Side-chain substitutions in an antibody Fv modelled against the signal recognition particle 19 kDa protein

The target is the signal recognition particle 19 kDa protein from Thermoproteota: MSKEYRGRRIVLWPANIDSTLSRSEGRKIPLRDAVRKPRVEEIVEAANRLGLNPTVEEAAYPRSWWEQRKRVVVDKVGSKLNTLRMIAQEVKKLREERRRLGK

The starting antibody Fv is: VH: QVQLVQSGAEVKKPGASVKVSCKAFGYTFTSYVLHWVRQAPGQGLEWVGWINPKRGDTKYAQKFQGRVTMTRDTSISTAYMELSRLRSDDTAVYYCARLYYVTSNGYRSVWGQGTMVTVSS VL: DIQMTQSPSSVSASVGDRVTIACRASQDILNLLNWYQQRPGKAPQLLIYAASNLASGVPSRFSGSGSGTDFTLTINSLQPEDFATYYCQQSISSPFTFGGGTKLEIK

Co-folded model of the target and the binder:
């Protein structure tokens, strides 16, 4: 268990888990696992709930290099794909919880 | 009812170690990180670190790195914080906490009752 | 590490007053700032999360505002039970640092 978190980090762009985007537009997980227009705040909150040590950076976005966008660097859990799916799932949980509370 | 129950007060000499326990009730212990926060008498809150109970991985504030070890036993839903090479300025109340989480009634925190650790010669 | 600076360190006020407490982060923390209330002899309790959202059971006389680096907690119409120490905390990244606290004393 502890070996899965040995200091390798991944970059998560919100587009990587965005269900409104195609893979050519930057989505990296299956559509069914993705979330609609995820915000950086939600990704950071999810990553912190999962203990993935998020940090926020601004950087040139690969699909539109002239734009600076916020991205989240997190600890990798298993594969990069697995980590992206875990975070997307946790964002869905956050949204469901807030919907039940009327927010 | 979500609750965190900590072990009792400890008196230690400089150079010793202390191990504080925190038992969780009313939620799935492995689902959420657990934080440790301390407060010296008359002083503010200081974040010590966290543990992910499912994976067992930890993160510590830099000033405690090398002296603090956080562990857990998932079979009894209990987290532990051990602080070694104690100094008089480690005298504080040590809390375990879920600093921020959602319930059916809204967002809350839950804190243990605190464990006073006194370091004196 | 993100430094959290709270001001004032203490304030004395009367029941019914409006009190404002400031918190400044050394770098952008988005809206990821929490406020905690600690009554004497008790553990802290979450008061506000994500800068402006009241925690469960918190009276509407409490409000929070701000984003980025500058944040404010406001208590409208101060009540006797509001005698406590208030802490801000950034929740963007570890170490999850607290402000130094503001002790509110009721005249």
């Amino acid at each position: 268990m502890s070996k899965e978190y040995r200091g390798r980090r991944i970059v998560l762009w919100p587009a990587n888990i965005d269900s409104t985007l195609s893979r050519s537009e930057g989505r990296k997980i299956p559509l069914r696992d993705a979330v609609r227009k995820p915000r950086v705040e939600e990704i950071v909150e999810a990553a912190n709930r999962l203990g993935l040590n998020p940090t926020v950076e601004e950087a040139a976005y690969p699909r539109s290099w002239w734009e600076q966008r916020k991205r989240v660097v997190v600890d990798k859990v298993g594969s990069k794909l697995n980590t992206l799916r875990m975070i997307a799932q946790e964002v869905k949980k956050l949204r469901e919880e807030r919907r039940r509370l009327g927010k | 009812q979500v609750q965190l129950v900590q072990s009792g007060a400890e008196v230690k000499k400089p150079g010793a170690s202390v191990k504080v326990s925190c038992k969780a009730f009313g939620y799935t212990f492995t689902s959420y990180v657990l934080h440790w926060v301390r407060q010296a008498p008359g002083q503010g809150l200081e974040w010590v670190g966290w543990i992910n109970p499912k994976r067992g991985d930890t993160k510590y504030a830099q000033k405690f790195q090398g002296r603090v070890t956080m562990t857990r036993d998932t079979s009894i839903s209990t987290a532990y914080m051990e602080l070694s090479r104690l100094r008089s300025d480690d005298t504080a109340v040590y809390y375990c906490a879920r600093l921020y989480y959602v319930t059916s009634n809204g967002y809350r925190s839950v804190w243990g009752q605190g464990t006073m650790v006194t370091v004196s010669s | 590490d993100i430094q959290m600076t709270q001001s004032p360190s203490s304030v004395s006020a009367s029941v019914g007053d409006r009190v404002t407490i400031a918190c400044r982060a050394s770098q952008d923390i988005l809206n990821l700032l929490n406020w905690y209330q600690q009554r004497p002899g008790k553990a802290p309790q979450l008061l506000i999360y994500a800068a402006s959202n009241l925690a469960s059971g918190v009276p509407s006389r409490f409000s929070g505002s701000g984003s980025g680096t500058d944040f404010t907690l406001t208590i409208n119409s101060l009540q006797p039970e509001d005698f406590a120490t208030y802490y801000c905390q950034q929740s963007i990244s570890s170490p999850f640092t607290f402000g130094g606290g503001t002790k509110l004393e009721i005249k």

Binder residues carry the prefix H: (heavy) or L: (light) and are numbered sequentially along each chain; target residues have no prefix. The site includes helical residues from Val40 to Leu50 and from Met86 to Leu101, the Gly51 to Pro54 loop, and the strand residues Val56 and Lys70. Initially, CDR-H2 meets Leu50 and Gly51, while CDR-H3 reaches Glu45, Glu97, Arg98 and Leu101. CDR-L1 covers Glu41, Val44 and Lys70, and CDR-L3 gathers around Asn48.

All structures and outcomes here come from computational prediction, with no assay behind them. Each variant is compared with the incumbent, the best design so far.

H:p.Asn52Glu, in CDR-H2, sharply decreases predicted affinity. The asparagine hydrogen-bonds to the Leu50 backbone, whereas the variant cannot be placed reliably on the target. Glutamate lacks the amide's hydrogen-bond donor and may sit poorly beside a backbone carbonyl.

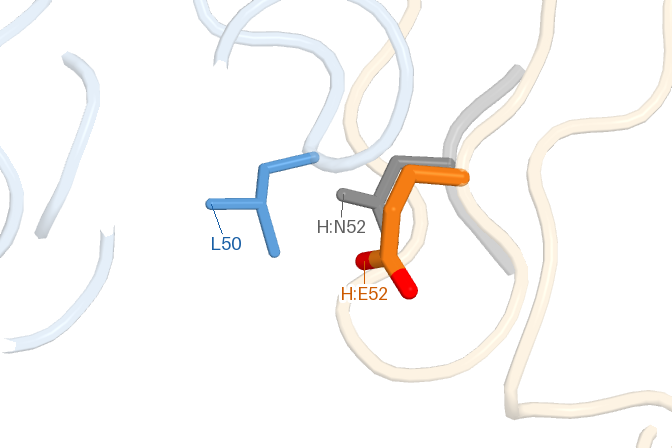
H:p.Asn52Glu is overlaid on the incumbent's pose near Leu50, with the old side chain gray, the new one orange and the target blue. Dashes in these pictures mark polar contacts in a single prediction; the text goes by what most predictions agree on, which may be fewer bonds.

L:p.Leu30Asn, in CDR-L1, is predicted to impair binding severely. Leucine rests against Glu41 and Lys70, and no dependable complex emerges with asparagine. Although these target residues are charged, their aliphatic portions may prefer a nonpolar neighbour.

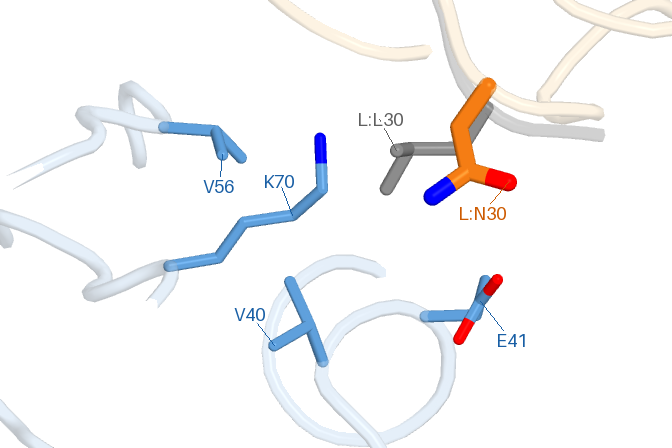
L:p.Leu30Asn is overlaid on the incumbent's pose beside target Val40, Glu41, Val56 and Lys70.

With H:p.Asp57Asn, in CDR-H2, predicted affinity increases. Aspartate only grazes Tyr5 and Gly51, but asparagine hydrogen-bonds to the Gly51 backbone. The likely advantage is a neutral donor in nearly the same shape. Elsewhere, L:Leu30 gains contact with Val40 and L:Leu32 with Glu45, while H:Tyr100 loses its packing against Glu45. This variant becomes the incumbent.

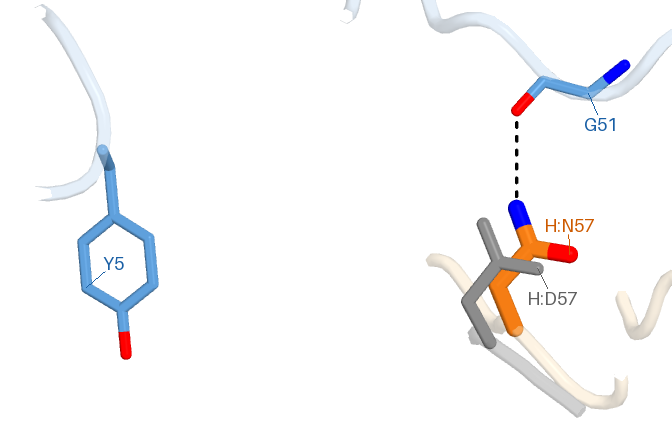
H:p.Asp57Asn is shown with target Tyr5 and Gly51.

Repeated on this background, H:p.Asn52Glu gives much lower predicted affinity. The incumbent's bond to Leu50 gives way to an uncertain binding geometry, so the neighbouring H:Asn57 apparently cannot compensate.

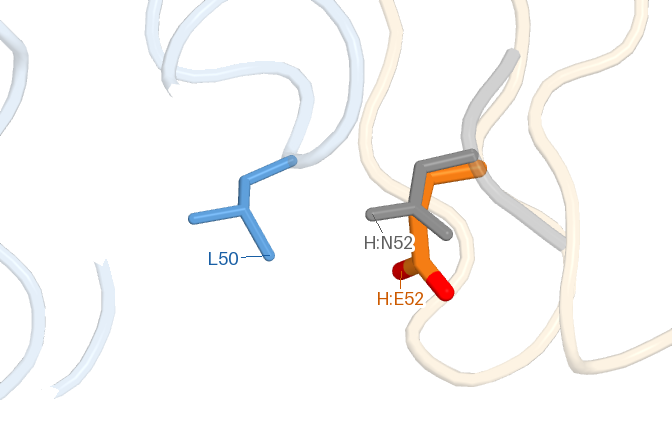
H:p.Asn52Glu is superimposed on the incumbent's pose beside target Leu50.

H:p.Pro53Phe, in CDR-H2, is predicted to improve binding and is carried forward. Neither residue touches the target consistently, so direct contacts do not explain the gain. H:Tyr32 now lies against Arg49 and Leu50 and hydrogen-bonds to Glu90, while the recently gained light-chain contacts disappear. Replacing proline may let the loops settle differently.

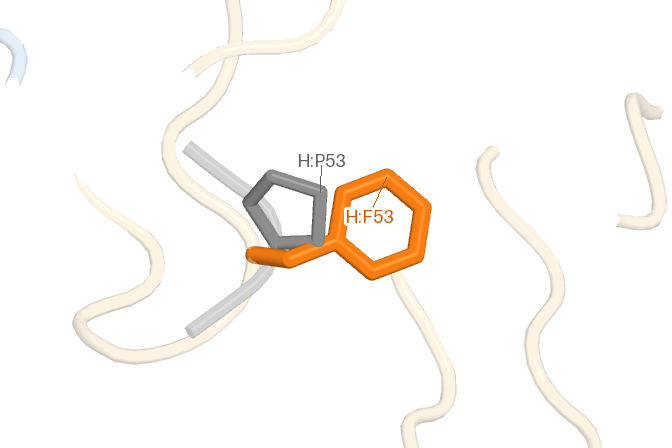
H:p.Pro53Phe is shown with no target residue near enough to draw.

With H:Phe53 in place, H:p.Asn52Glu again decreases predicted affinity steeply. This time the binder shifts position, the glutamate finds no lasting partner in place of Leu50, and H:Tyr32 loses its new contacts. The backbone hydrogen bond may therefore help to position the whole Fv.

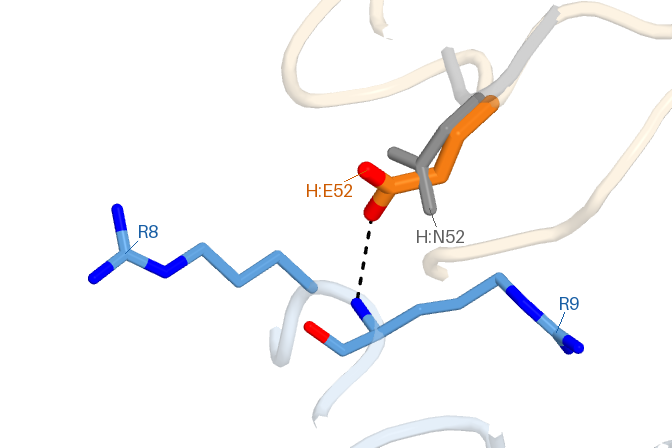
H:p.Asn52Glu is shown near target Arg8 and Arg9, with the incumbent laid onto the variant's pose.

For L:p.Leu32Tyr, in CDR-L1, predicted affinity is far lower. Leucine sits against Val44, and the tyrosine variant has no trustworthy placement. A long, rigid aromatic side chain may not fit against this part of the helix.

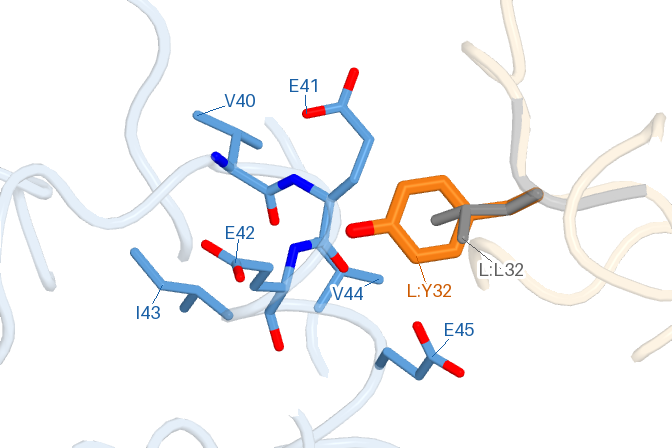
L:p.Leu32Tyr is overlaid on the incumbent's pose along target Val40 to Glu45.

L:p.Leu32Met leaves predicted affinity about the same. Methionine keeps the Val44 contact and also reaches Glu45, suggesting that a flexible nonpolar chain fits where tyrosine does not. The incumbent retains leucine.

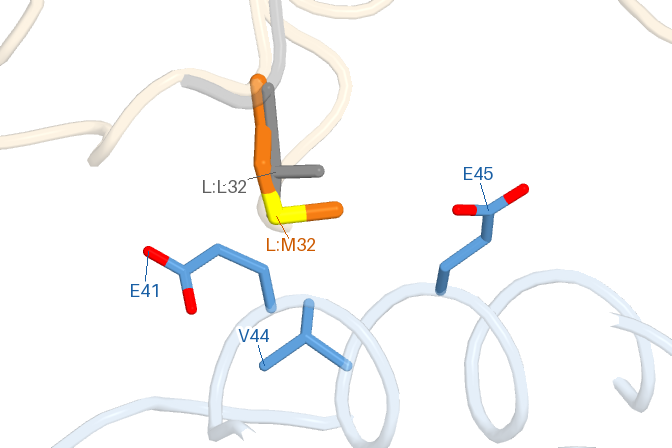
L:p.Leu32Met is shown with target Glu41, Val44 and Glu45.

H:p.Val102Phe, in CDR-H3, increases predicted affinity and joins the incumbent. Valine lies against Glu97, while phenylalanine extends to Leu101 as well, one helical turn away. Covering this nonpolar surface plausibly explains the gain, which comes even though H:Tyr32 releases Arg49, Leu50 and Glu90.

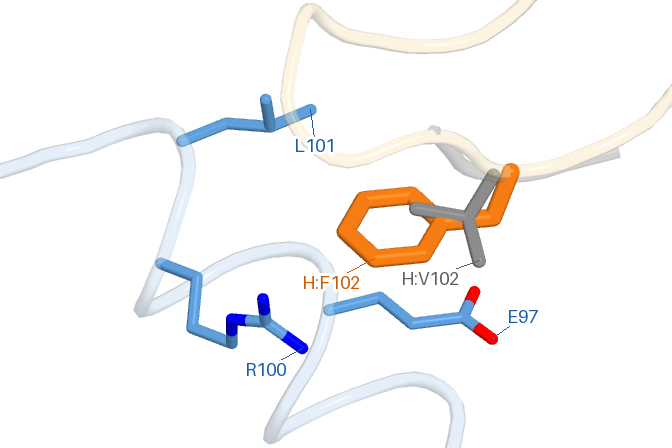
H:p.Val102Phe is shown with target Glu97, Arg100 and Leu101.

L:p.Leu30Ile makes little difference to predicted affinity and is not adopted. Leucine at this stage touches Val40, Glu41 and Lys70, and isoleucine keeps all but Lys70. Given the asparagine result, nonpolar character seems to matter more than branching.

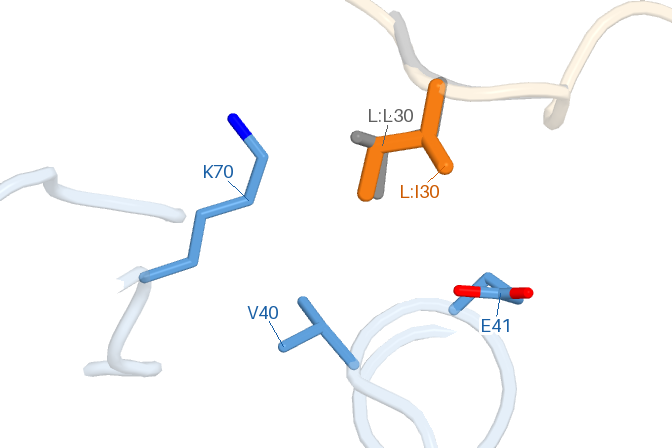
L:p.Leu30Ile is shown with target Val40, Glu41 and Lys70.

After H:p.Tyr100Ser, in CDR-H3, predicted affinity is essentially unchanged. Tyrosine both leans on Glu45 and hydrogen-bonds to it, whereas serine has no persistent contact. Either those interactions contribute little, or the return of H:Tyr32 to Arg49, Leu50 and Glu90 offsets their loss. The incumbent keeps H:Tyr100.

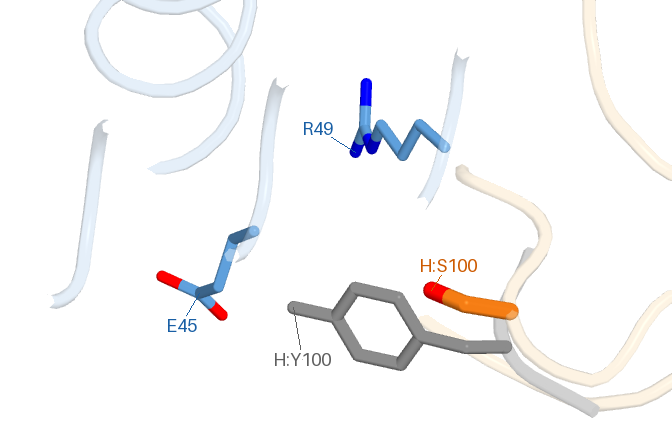
H:p.Tyr100Ser is shown with target Glu45 and Arg49.

H:p.Phe102Lys is predicted to impair binding greatly. The ring's packing against Glu97 and Leu101 is replaced by a positive charge near Arg100, which probably repels it. Packing is also lost between H:Lys59 and Asn53, H:Tyr100 and Glu45, and H:Tyr107 and Leu101, although the H:Tyr32 contacts return.

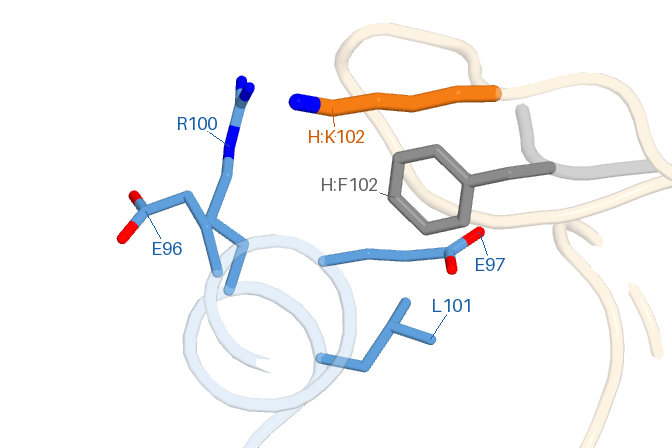
H:p.Phe102Lys is shown with target Glu96, Glu97, Arg100 and Leu101.

With H:p.Tyr100Arg, predicted affinity stays about level and the incumbent stands. A salt bridge to Glu45 replaces tyrosine's hydrogen bond and packing, and the H:Tyr32 contacts reappear. Since tyrosine, serine and arginine fare alike, this position appears permissive.

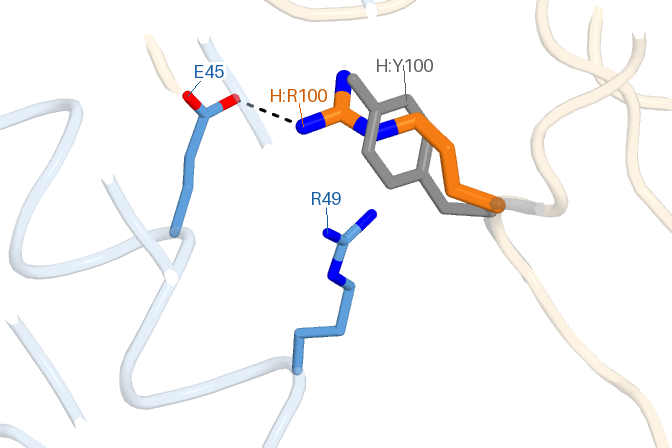
H:p.Tyr100Arg is shown with target Glu45 and Arg49.

L:p.Phe96Pro, in CDR-L3, decreases predicted affinity. Phenylalanine presses against Asn48, whereas proline makes no sustained contact. The cost probably reflects the missing ring, perhaps together with proline's constraint on the loop.

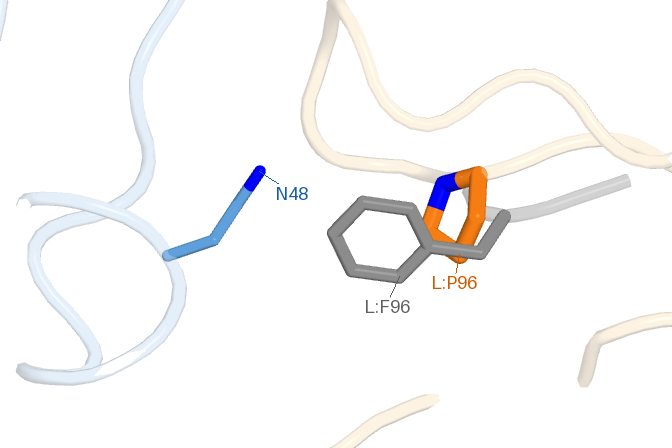
L:p.Phe96Pro is shown with target Asn48.

For L:p.Ser91Ile, in the same loop, predicted affinity is lower. Both residues hydrogen-bond to Asn48 through their own backbone, so the contacts leave the result unexplained. The bulkier, branched side chain might crowd its neighbours within the antibody.

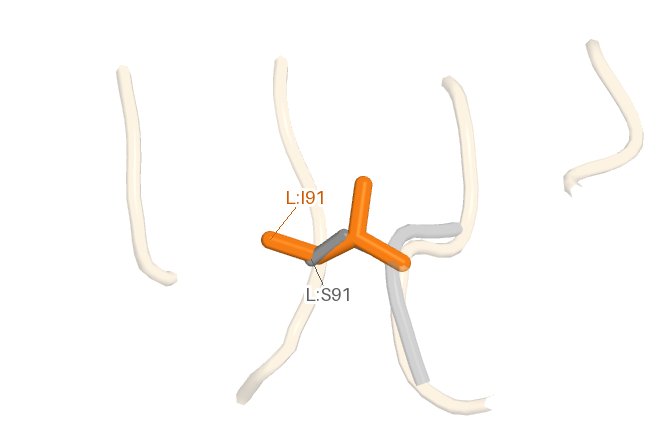
L:p.Ser91Ile is shown with no target residue close enough to include.

H:p.Tyr107Lys, in CDR-H3, is predicted to impair binding. In the incumbent, tyrosine hydrogen-bonds to Glu97 and lies across it and Leu101. Lysine instead forms a salt bridge with Glu45 but approaches the like-charged Arg98. The H:Tyr32 contacts return, while the hydrogen bonds from H:Asn57 to Gly51 and H:Tyr100 to Glu45 vanish, as does H:Lys59 packing against Asn53. Repulsion and lost contacts seem to outweigh the new bridge.

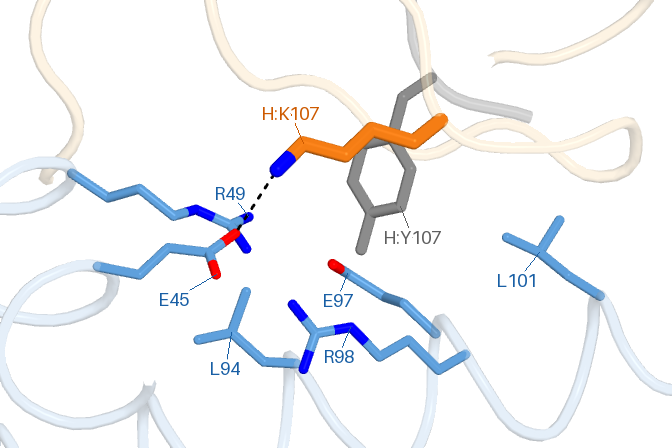
H:p.Tyr107Lys is shown with target residues including Glu45, Glu97, Arg98 and Leu101.

H:p.Asn52Gln has no appreciable effect on predicted affinity, and asparagine is retained. Glutamine preserves the hydrogen bond to the Leu50 backbone, and the H:Tyr32 contacts return. Because glutamine and glutamate are similar in size, glutamate's penalty probably arises from its charge and missing donor rather than its length.

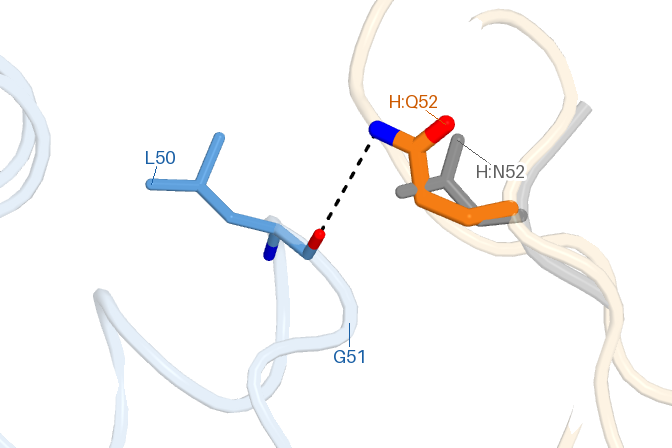
H:p.Asn52Gln is shown with target Leu50 and Gly51.

With H:p.Tyr107Glu, predicted affinity decreases. Glutamate forms a salt bridge with Arg98 and still touches Leu101, but gives up Glu97. Contacts elsewhere change just as they do with lysine. That both charges fall short suggests that tyrosine's ring and hydroxyl suit this surface better than either salt bridge.

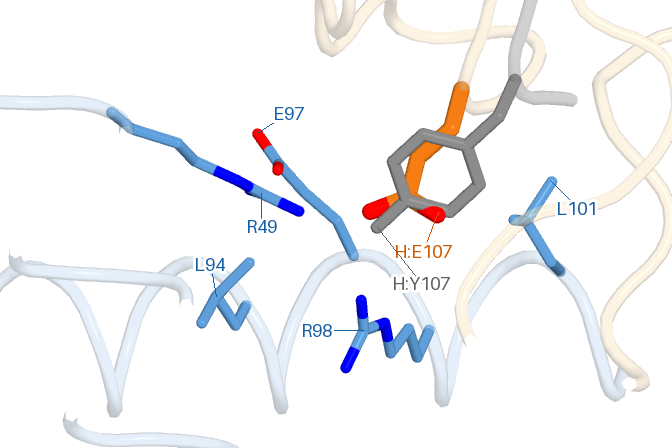
H:p.Tyr107Glu is shown with target Arg49, Leu94, Glu97, Arg98 and Leu101.

The best design overall combines H:p.Pro53Phe, H:p.Asp57Asn and H:p.Val102Phe. Its interface is confidently modelled, and its predicted affinity is much higher than that of the starting Fv.

Its sequence is: VH: QVQLVQSGAEVKKPGASVKVSCKAFGYTFTSYVLHWVRQAPGQGLEWVGWINFKRGNTKYAQKFQGRVTMTRDTSISTAYMELSRLRSDDTAVYYCARLYYFTSNGYRSVWGQGTMVTVSS VL: DIQMTQSPSSVSASVGDRVTIACRASQDILNLLNWYQQRPGKAPQLLIYAASNLASGVPSRFSGSGSGTDFTLTINSLQPEDFATYYCQQSISSPFTFGGGTKLEIK

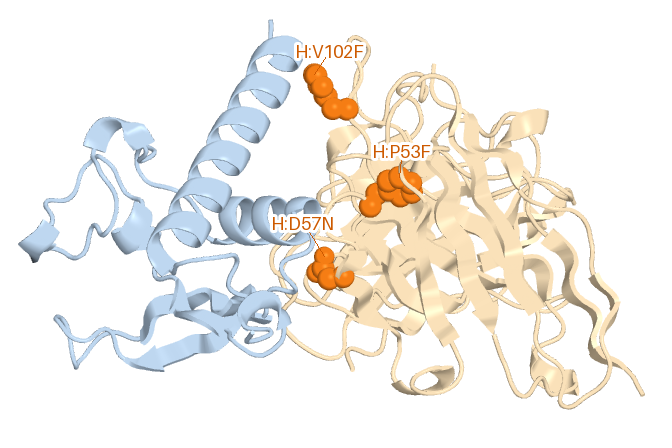
The final complex is shown with the target pale blue, the binder pale orange and the side chains that differ from the start as orange spheres.

Against this target, the predictions favor neutral hydrogen-bond donors facing the Leu50 and Gly51 backbone: asparagine or glutamine at H:52, and asparagine at H:57. They favor aromatic rings over Glu97 and Leu101, supplied by H:Phe102 and H:Tyr107, and against Asn48, supplied by L:Phe96. Near Val40 and Val44 they prefer medium-sized nonpolar side chains, namely leucine or isoleucine at L:30 and leucine or methionine at L:32. Phenylalanine is preferred to proline at H:53, apparently for indirect reasons.

Predicted affinity suffers from acidic residues at H:52 or H:57, lysine at H:102, either charge at H:107, asparagine at L:30, tyrosine at L:32, isoleucine at L:91 and proline at L:96. H:100 tolerates very different side chains. An added contact is by itself a poor guide, since none of the new salt bridges raises predicted affinity and the H:Tyr32 contacts accompany gains, losses and ties alike.